The target is TsaB from Pseudomonadota, a bacterial protein that helps make the tRNA modification threonylcarbamoyladenosine. Its binding site is a largely helical surface, with a hydrophobic middle and charged edges.

Target sequence: MKILSLDVSGNYSSISMLNDDEVNTFTQTHDRKDRPDWDKLFSSIGFDSTKDFDNLDGMAFARGPGSYTALRITASFLKAIAEVKKLPLIAISNLESIAHEASNWIDKIETKIYVAIEADTNESYFCSYQKNDHQLNPISAEGLLQMEELSDLLNKDDCYFAGTGWPKAVENNPQFLSQALGSAEPIATIAKTRLETGEIFLPENANPVYLKTPDYKKS

Starting minibinder, 87 residues: EKVVAEEDDEEDYIRVLVDTEEGKLEFDFIDKNNGSSFRLEFDRKNNKVELDFANDEFRNELRFFIRFFEGSGLFSDEEVEALKRLV

Computed backbone of the complex, before any changes:
Amino acid sequence: MKILSLDVSGNYSSISMLNDDEVNTFTQTHDRKDRPDWDKLFSSIGFDSTKDFDNLDGMAFARGPGSYTALRITASFLKAIAEVKKLPLIAISNLESIAHEASNWIDKIETKIYVAIEADTNESYFCSYQKNDHQLNPISAEGLLQMEELSDLLNKDDCYFAGTGWPKAVENNPQFLSQALGSAEPIATIAKTRLETGEIFLPENANPVYLKTPDYKKS
Amino acid sequence: EKVVAEEDDEEDYIRVLVDTEEGKLEFDFIDKNNGSSFRLEFDRKNNKVELDFANDEFRNELRFFIRFFEGSGLFSDEEVEALKRLV
């Protein structure tokens, strides 16, 4: 199964080509306001034209939360390609992606993973996950937490913390998984699992999600 | 004819339309905060190729996108060369 994935939601741009059990990933760091170097991303996996998409089984992208302009351009570009090439297109949460990456660094069979991504000076995008062996299931809805709430979570036992949205004190917390930096690689892995179920993923339904709407986040 | 993306809020306007049977492709994007925009329209049935943009903010995206579709069969060689001269 061949899957291309993109993640441009933060201070990095990342592309991944998954081919069965092998995955090749390229990540470029940049300022959060910068947009991707498209030529460099696609050349890193040997893609030069839409003809290179003929052998794919699907595509995926990180739907956010993150930089809205880069995310919208990425989604629009992939939707056009997916429609022309008749490819599945899957939108996958950045919070879920980081949880999956973090899980690979955890030896415990059962535990909790708390993921936070920087949103603003005093708040972060947040979701919590229950790890059961190789499965991850969300425990909460995705939403925003204030920095004080995030700080209180750092006192919990039998859990791990990942993502860029934690108070600086997290850097010294032994439960912090600093290796889960974010990339397109977990996006491709999650997409493979979803495609293997036989679910249909139409390009028009693969949309970015914006979490700063307060009423939406409280439900 | 199929609209595969459409967003219109206080930050951006985006619309993407694809019709592979009629050979039609349309991208519209406006950053409402600074007025930067591009519109790419291709319509083979009506012999229409149009590229408009305000400022150079999205020029690299447009160049990349046009190159990516060059071999797709949606654009003739003449249409591709015309678009390349505009970007």

The binder's strands lie along the target helix running through Arg72, Phe77 and Glu83, while its first helix reaches target Arg35, Trp38 and Phe42. Every structure and outcome here comes from computation, not experiment. Each mutant is built on the current lead and compared with it, beginning with the starting design.

Binder Lys2 forms salt bridges with target Glu83 and Glu204, and binder Ile14 rests against target Arg72. Is it true that p.Lys2Tyr with p.Ile14Leu would leave binding unaffected? No, predicted binding drops, and the lead stands. Leu14 adds contact with target Ser76, but Tyr2 merely leans on target Glu204. Lost charge pairing is a plausible cost, though neither substitution is tested alone.

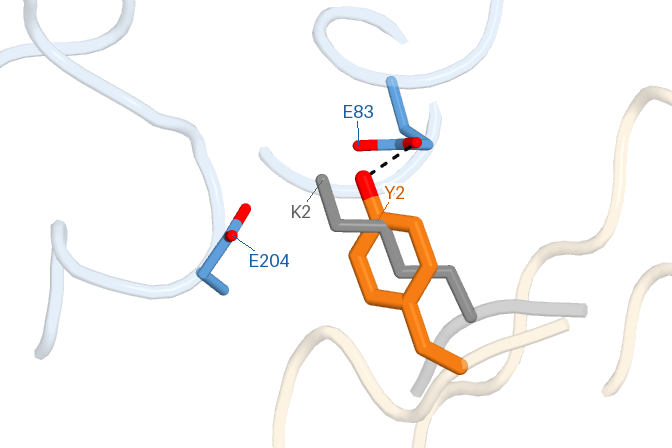
The p.Lys2Tyr site, with the old side chain gray, the new one orange, and target Glu83 and Glu204 blue. The close-ups each come from a single predicted structure, whose polar contacts are dashed; the description keeps to bonds found in a majority of the models.

Binder Val4 makes a backbone hydrogen bond to target Lys79, and binder Phe64 sits among target Trp38, Asp39, Phe42 and Phe77. Would one anticipate weaker binding from p.Val4Glu with p.Phe64Leu? Yes, far weaker binding is predicted. Glu4 finds no lasting partner, binder Lys2 loses its salt bridges, and Leu64 no longer reaches target Asp39. An acid near target Glu83 may push the strand away.

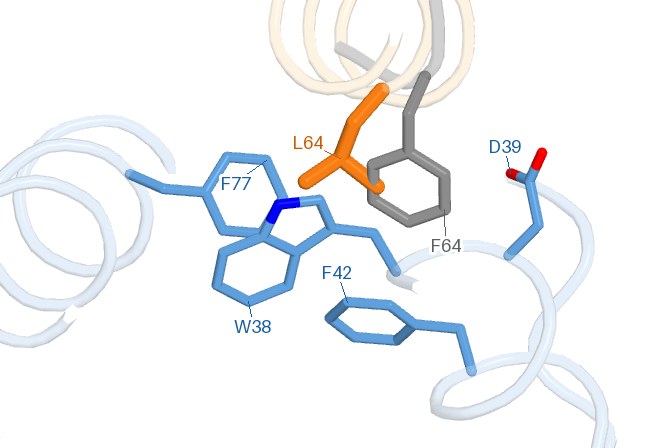
The p.Phe64Leu substitution beside target Trp38, Asp39, Phe42 and Phe77.

Binder Asp12 pairs with target Arg72. Binder Phe68 covers a patch including target Phe42, Phe53 and Phe77, while binder Ser72 grazes target Thr50. Do p.Asp12Ser, p.Phe68Met and p.Ser72Ala improve complementarity? Yes, modelled binding improves, and this mutant becomes the current lead. Ser12 hydrogen-bonds to target Arg72, and Met68 keeps part of the hydrophobic patch. Ala72 meets target Phe53 and makes a backbone hydrogen bond to target Lys85. The helix may settle more comfortably, but the credit cannot be divided.

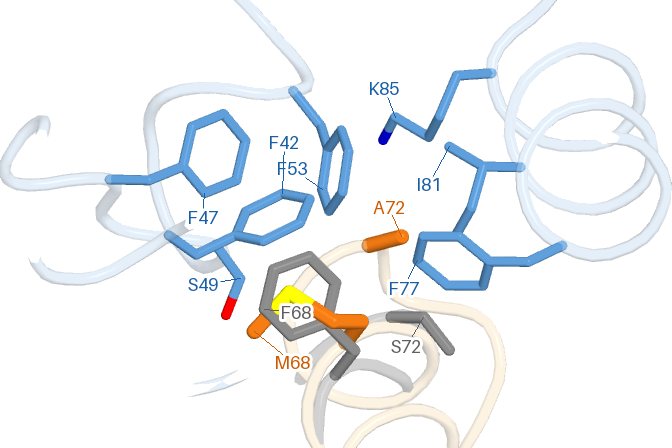
The p.Phe68Met and p.Ser72Ala substitutions amid target Phe42, Phe53, Phe77 and Lys85.

Binder Glu11 touches target Tyr68, binder Ile14 touches target Arg72 and Ser76, and binder Leu74 touches target Val84. Suppose someone claims that p.Glu11Ile, p.Ile14Met and p.Leu74Ser make a better binder: would you agree? The prediction disagrees, finding it about equal, so the lead stays. Ile11 adds target Pro214, Met14 keeps only target Ser76, and Ser74 loses its hold. Gains and losses may cancel.

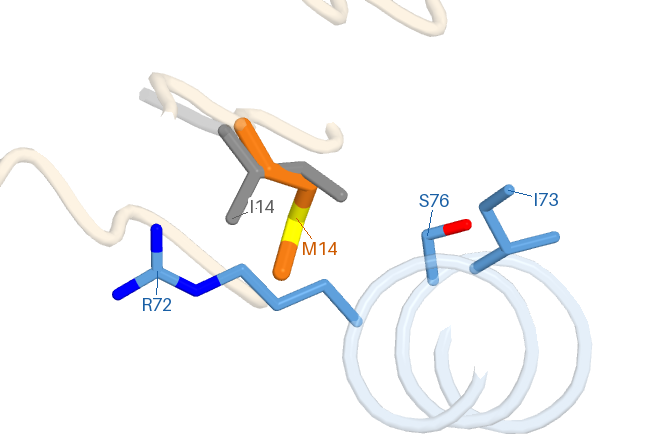
The p.Ile14Met substitution near target Arg72, Ile73 and Ser76.

Consider p.Ser12Ala with p.Leu25Phe, where the serine hydrogen-bonds to target Arg72 and the leucine has no persistent contact. Does the pair raise, lower or preserve binding? It raises predicted binding, and both substitutions are carried forward. Ala12 rests against target Arg72 without hydrogen bonding, and Phe25 reaches target Ala80. The larger ring may fill a gap over that small side chain.

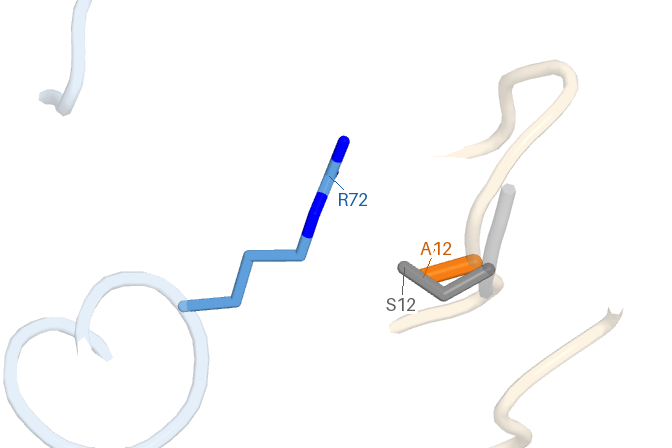
The p.Ser12Ala substitution next to target Arg72.

Binder Glu21 and Asn46 lie in loops that do not engage the target. Is it true that p.Glu21Asp with p.Asn46Lys would leave binding unaffected? Yes, computed binding is essentially unaffected, and neither is kept. The new residues also stay clear of the target, which probably explains why even an added charge matters little.

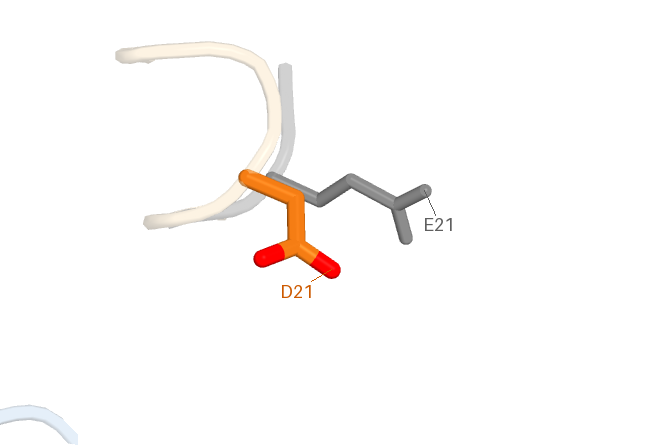
The p.Glu21Asp substitution, with no target residue close enough to draw.

Binder Val18 touches target Glu83, while binder Glu61 pairs with target Arg35 and lies against target Trp38. Would one expect p.Val18Ile with p.Glu61Lys to bind less well than the current lead? Yes, weaker binding is expected. Ile18 adds target Ala80 and Val84, but Lys61 only brushes the surface, and binder Glu57 and Phe58 lose interactions with target Arg35. Reversing the charge seems to loosen this edge without enough compensation elsewhere.

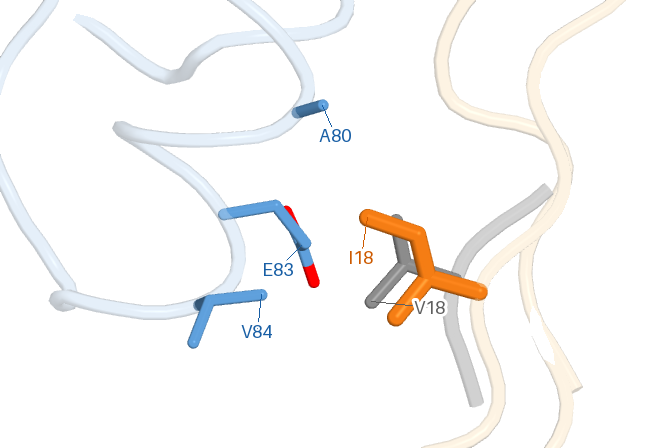
The p.Val18Ile substitution beside target Ala80, Glu83 and Val84.

Binder Ala12 touches target Arg72, binder Asn46 is off the interface, and binder Ala72 engages target Phe53 and Lys85. Do p.Ala12Ser, p.Asn46Asp and p.Ala72Ser improve the fit? No, predicted binding worsens. Ser12 regains its hydrogen bonding to target Arg72, but Ser72 trades alanine's partners for target Thr50. That trade is the likeliest cost, since a hydroxyl suits an aromatic neighbour less well than a methyl does.

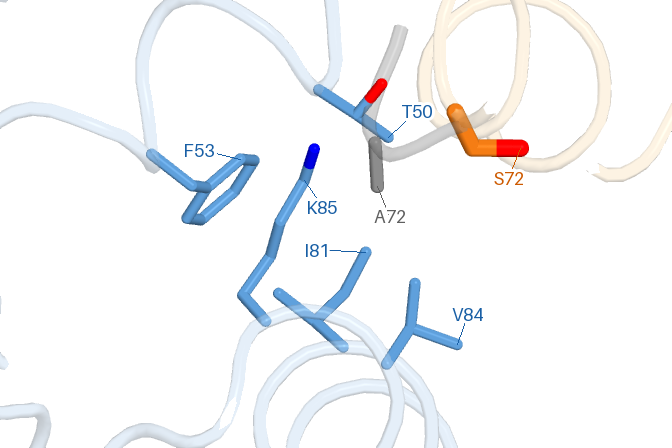
The p.Ala72Ser substitution near target Thr50, Phe53 and Lys85.

Binder Phe27 lies on target Ser76, and binder Glu61 still pairs with target Arg35. Would you agree that p.Phe27Ile with p.Glu61Asp makes a better binder? It is computed to be about equal, so the lead is unchanged. Ile27 meets target Phe77, while Asp61 preserves the salt bridge and hydrogen-bonds to target Trp38. The shorter acid apparently does much the same job.

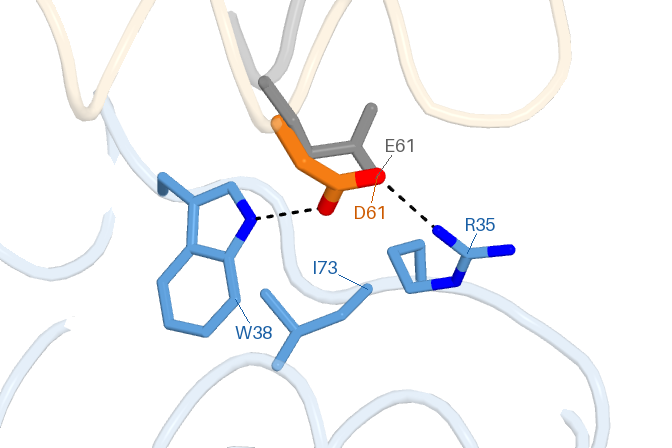
The p.Glu61Asp substitution among target Arg35, Trp38 and Ile73.

Consider p.Lys2Tyr, p.Val18Gln, p.Glu61Trp and p.Phe64Tyr. In the current lead, the first two positions touch target Glu83 and the other two touch target Trp38. Does binding rise, fall or hold? It is predicted to fall sharply. Trp61 spreads from target Arg35 to Ile73, and Tyr64 keeps the old ring's partners. However, binder positions 2 and 61 lose their salt bridges, and binder Val4 loses its bond to target Lys79. Broader contact may not repay those losses, or the cost of placing polar groups against hydrophobic surface.

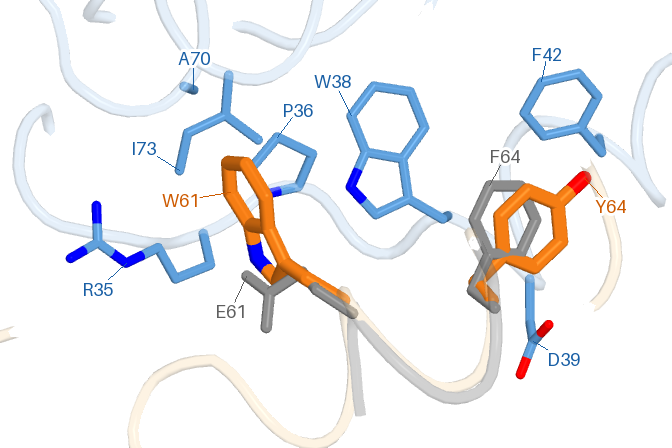
The p.Glu61Trp and p.Phe64Tyr substitutions near target Arg35, Trp38, Phe42 and Ile73.

Binder Glu11 skims target Arg72, and binder Gly71 skims target Ser49 and Thr50. Binder Glu57 pairs with target Arg35, and binder Phe64 presses on target Trp38, Asp39 and Phe42. Would p.Glu11Leu, p.Glu57Asp, p.Phe64Leu and p.Gly71Glu leave binding unaffected? No, modelled binding drops. The binder shifts, with Leu11 reaching target Tyr68 and Tyr210, and Glu71 lying against target Phe42, Phe47 and Phe53. Asp57 disengages, and Leu64 loses target Phe42. An acid among aromatic rings and a smaller residue at binder position 64 are both plausible costs.

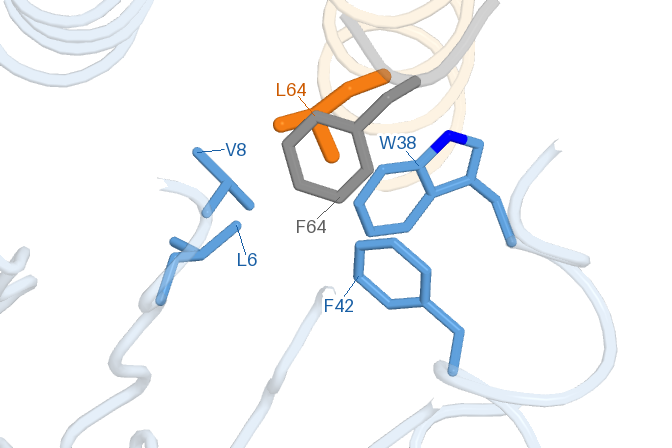
The p.Phe64Leu substitution near target Leu6, Val8, Trp38 and Phe42, with the old binder laid onto the new pose.

Binder Lys2 pairs with target Glu83 and Glu204, and binder Glu11 is peripheral. Binder Phe27 and Phe29 together cover target Thr69, Ile73 and Ser76. Would one anticipate weaker binding from p.Lys2Arg, p.Glu11Met, p.Phe27Ile and p.Phe29Met? Yes, much weaker binding is predicted. Arg2 keeps the salt bridges and Met11 finds target Pro214, but Ile27 loses contact and Met29 retains only target Ile73. Since p.Phe27Ile is tolerated in an earlier mutant, removing both rings together may be the trouble.

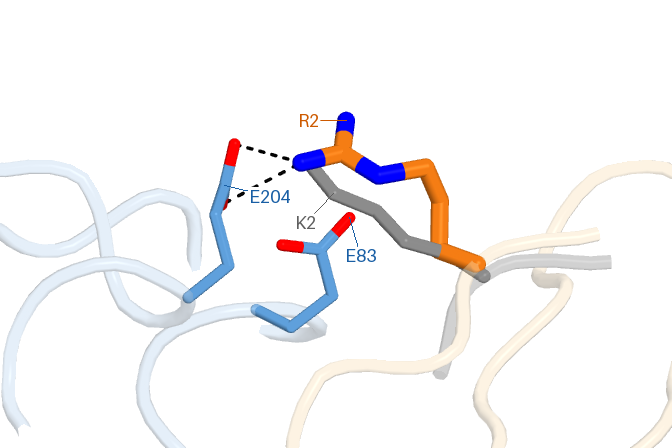
The p.Lys2Arg substitution beside target Glu83 and Glu204.

Binder Val4 still bonds through its backbone to target Lys79, and binder Phe64 still meets target Trp38, Asp39 and Phe42. Does p.Val4Trp with p.Phe64Ile improve complementarity? No, computed binding is far worse. Ile64 keeps the same neighbours, but Trp4 makes no stable contact, and binder Ala5 also leaves target Lys79. The bulky ring may unseat the strand, although a poorer fit by isoleucine could contribute.

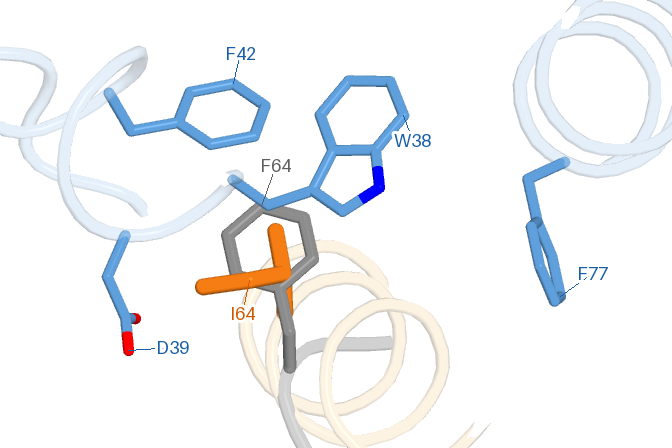
The p.Phe64Ile substitution among target Trp38, Asp39, Phe42 and Phe77.

Binder Val3 and Gly71 hardly reach the target, binder Ala12 touches target Arg72, and binder Glu61 pairs with target Arg35. Would you agree that p.Val3Ala, p.Ala12Ser, p.Glu61Lys and p.Gly71Leu make a better binder? The prediction agrees, and this mutant becomes the current lead. In a shifted pose, Leu71 lies on target Phe42, Phe47, Asp48 and Ser49, and Ala3 meets target Ala80 and Glu83. Ser12 hydrogen-bonds to target Tyr68 and Arg72, while Lys61 rests on target Ile73. Binder Lys2 loses its salt bridges, but binder Glu1 gains one with target Lys86. New hydrophobic packing may outweigh the lost pairings. Both p.Ala12Ser and p.Glu61Lys also occur in mutants that fare worse, so a group's outcome is no verdict on each member.

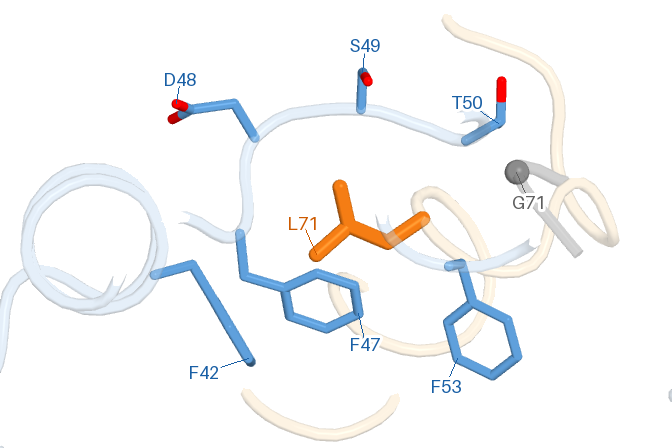
The p.Gly71Leu substitution near target Phe42, Phe47, Asp48 and Ser49.

Binder Ile14 now touches target Arg72, Ile73 and Ser76, binder Phe65 touches target Thr74 and Phe77, and binder Ala72 touches target Phe53 and Lys85. Consider p.Ile14Leu, p.Phe65Tyr and p.Ala72Gln: do they raise, lower or preserve binding? They lower predicted binding greatly, and the lead stands. The mutant cannot be placed reliably on the target, so contacts offer no explanation. Larger, more polar side chains may simply not fit these hydrophobic spaces.

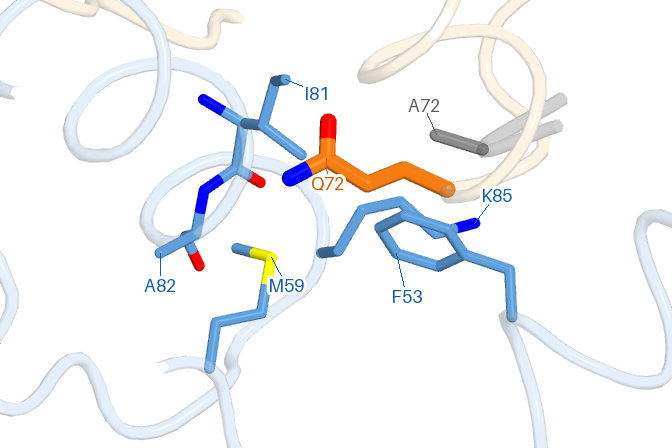
The p.Ala72Gln substitution near target Phe53, Met59, Ile81 and Lys85, with the mutant laid onto the earlier design's pose.

The best design overall carries p.Val3Ala, p.Asp12Ser, p.Leu25Phe, p.Glu61Lys, p.Phe68Met, p.Gly71Leu and p.Ser72Ala. It is predicted to bind far better than the start, with a confidently modelled interface.

Final sequence: EKAVAEEDDEESYIRVLVDTEEGKFEFDFIDKNNGSSFRLEFDRKNNKVELDFANDEFRNKLRFFIRMFELAGLFSDEEVEALKRLV

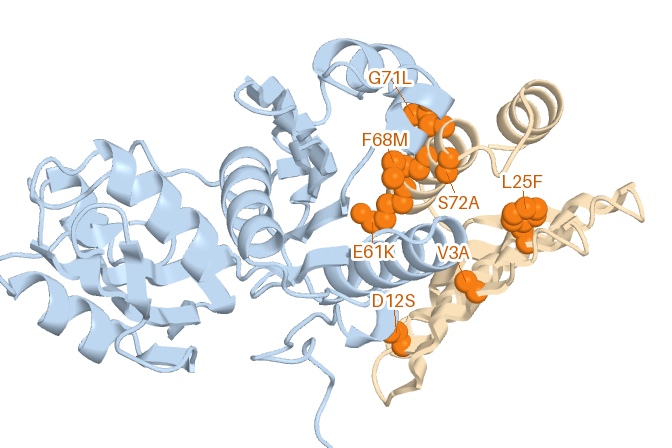
The final complex, with the target pale blue, the binder pale orange, and side chains that differ from the start as orange spheres.

The predictions favor a binder helix that covers the target's aromatic patch with nonpolar side chains: phenylalanine at binder positions 64 and 65, methionine at 68, leucine at 71 and a small alanine at 72. On the binder's strands, they favor compact residues at 3 and 4, with Ile14, Phe27 and Phe29 over the target helix bearing Ile73 and Phe77. At the rim, they favor polar partners, such as binder Asp9 and Ser12 for target Arg72 and an acid near target Arg35, though individual salt bridges can change with the pose.

Because every mutant combines substitutions, these preferences remain inferences. The predictions argue against bulk or negative charge at binder position 4, replacing binder Phe64, removing the rings at binder positions 27 and 29 together, and putting polar side chains at binder positions 65, 71 or 72.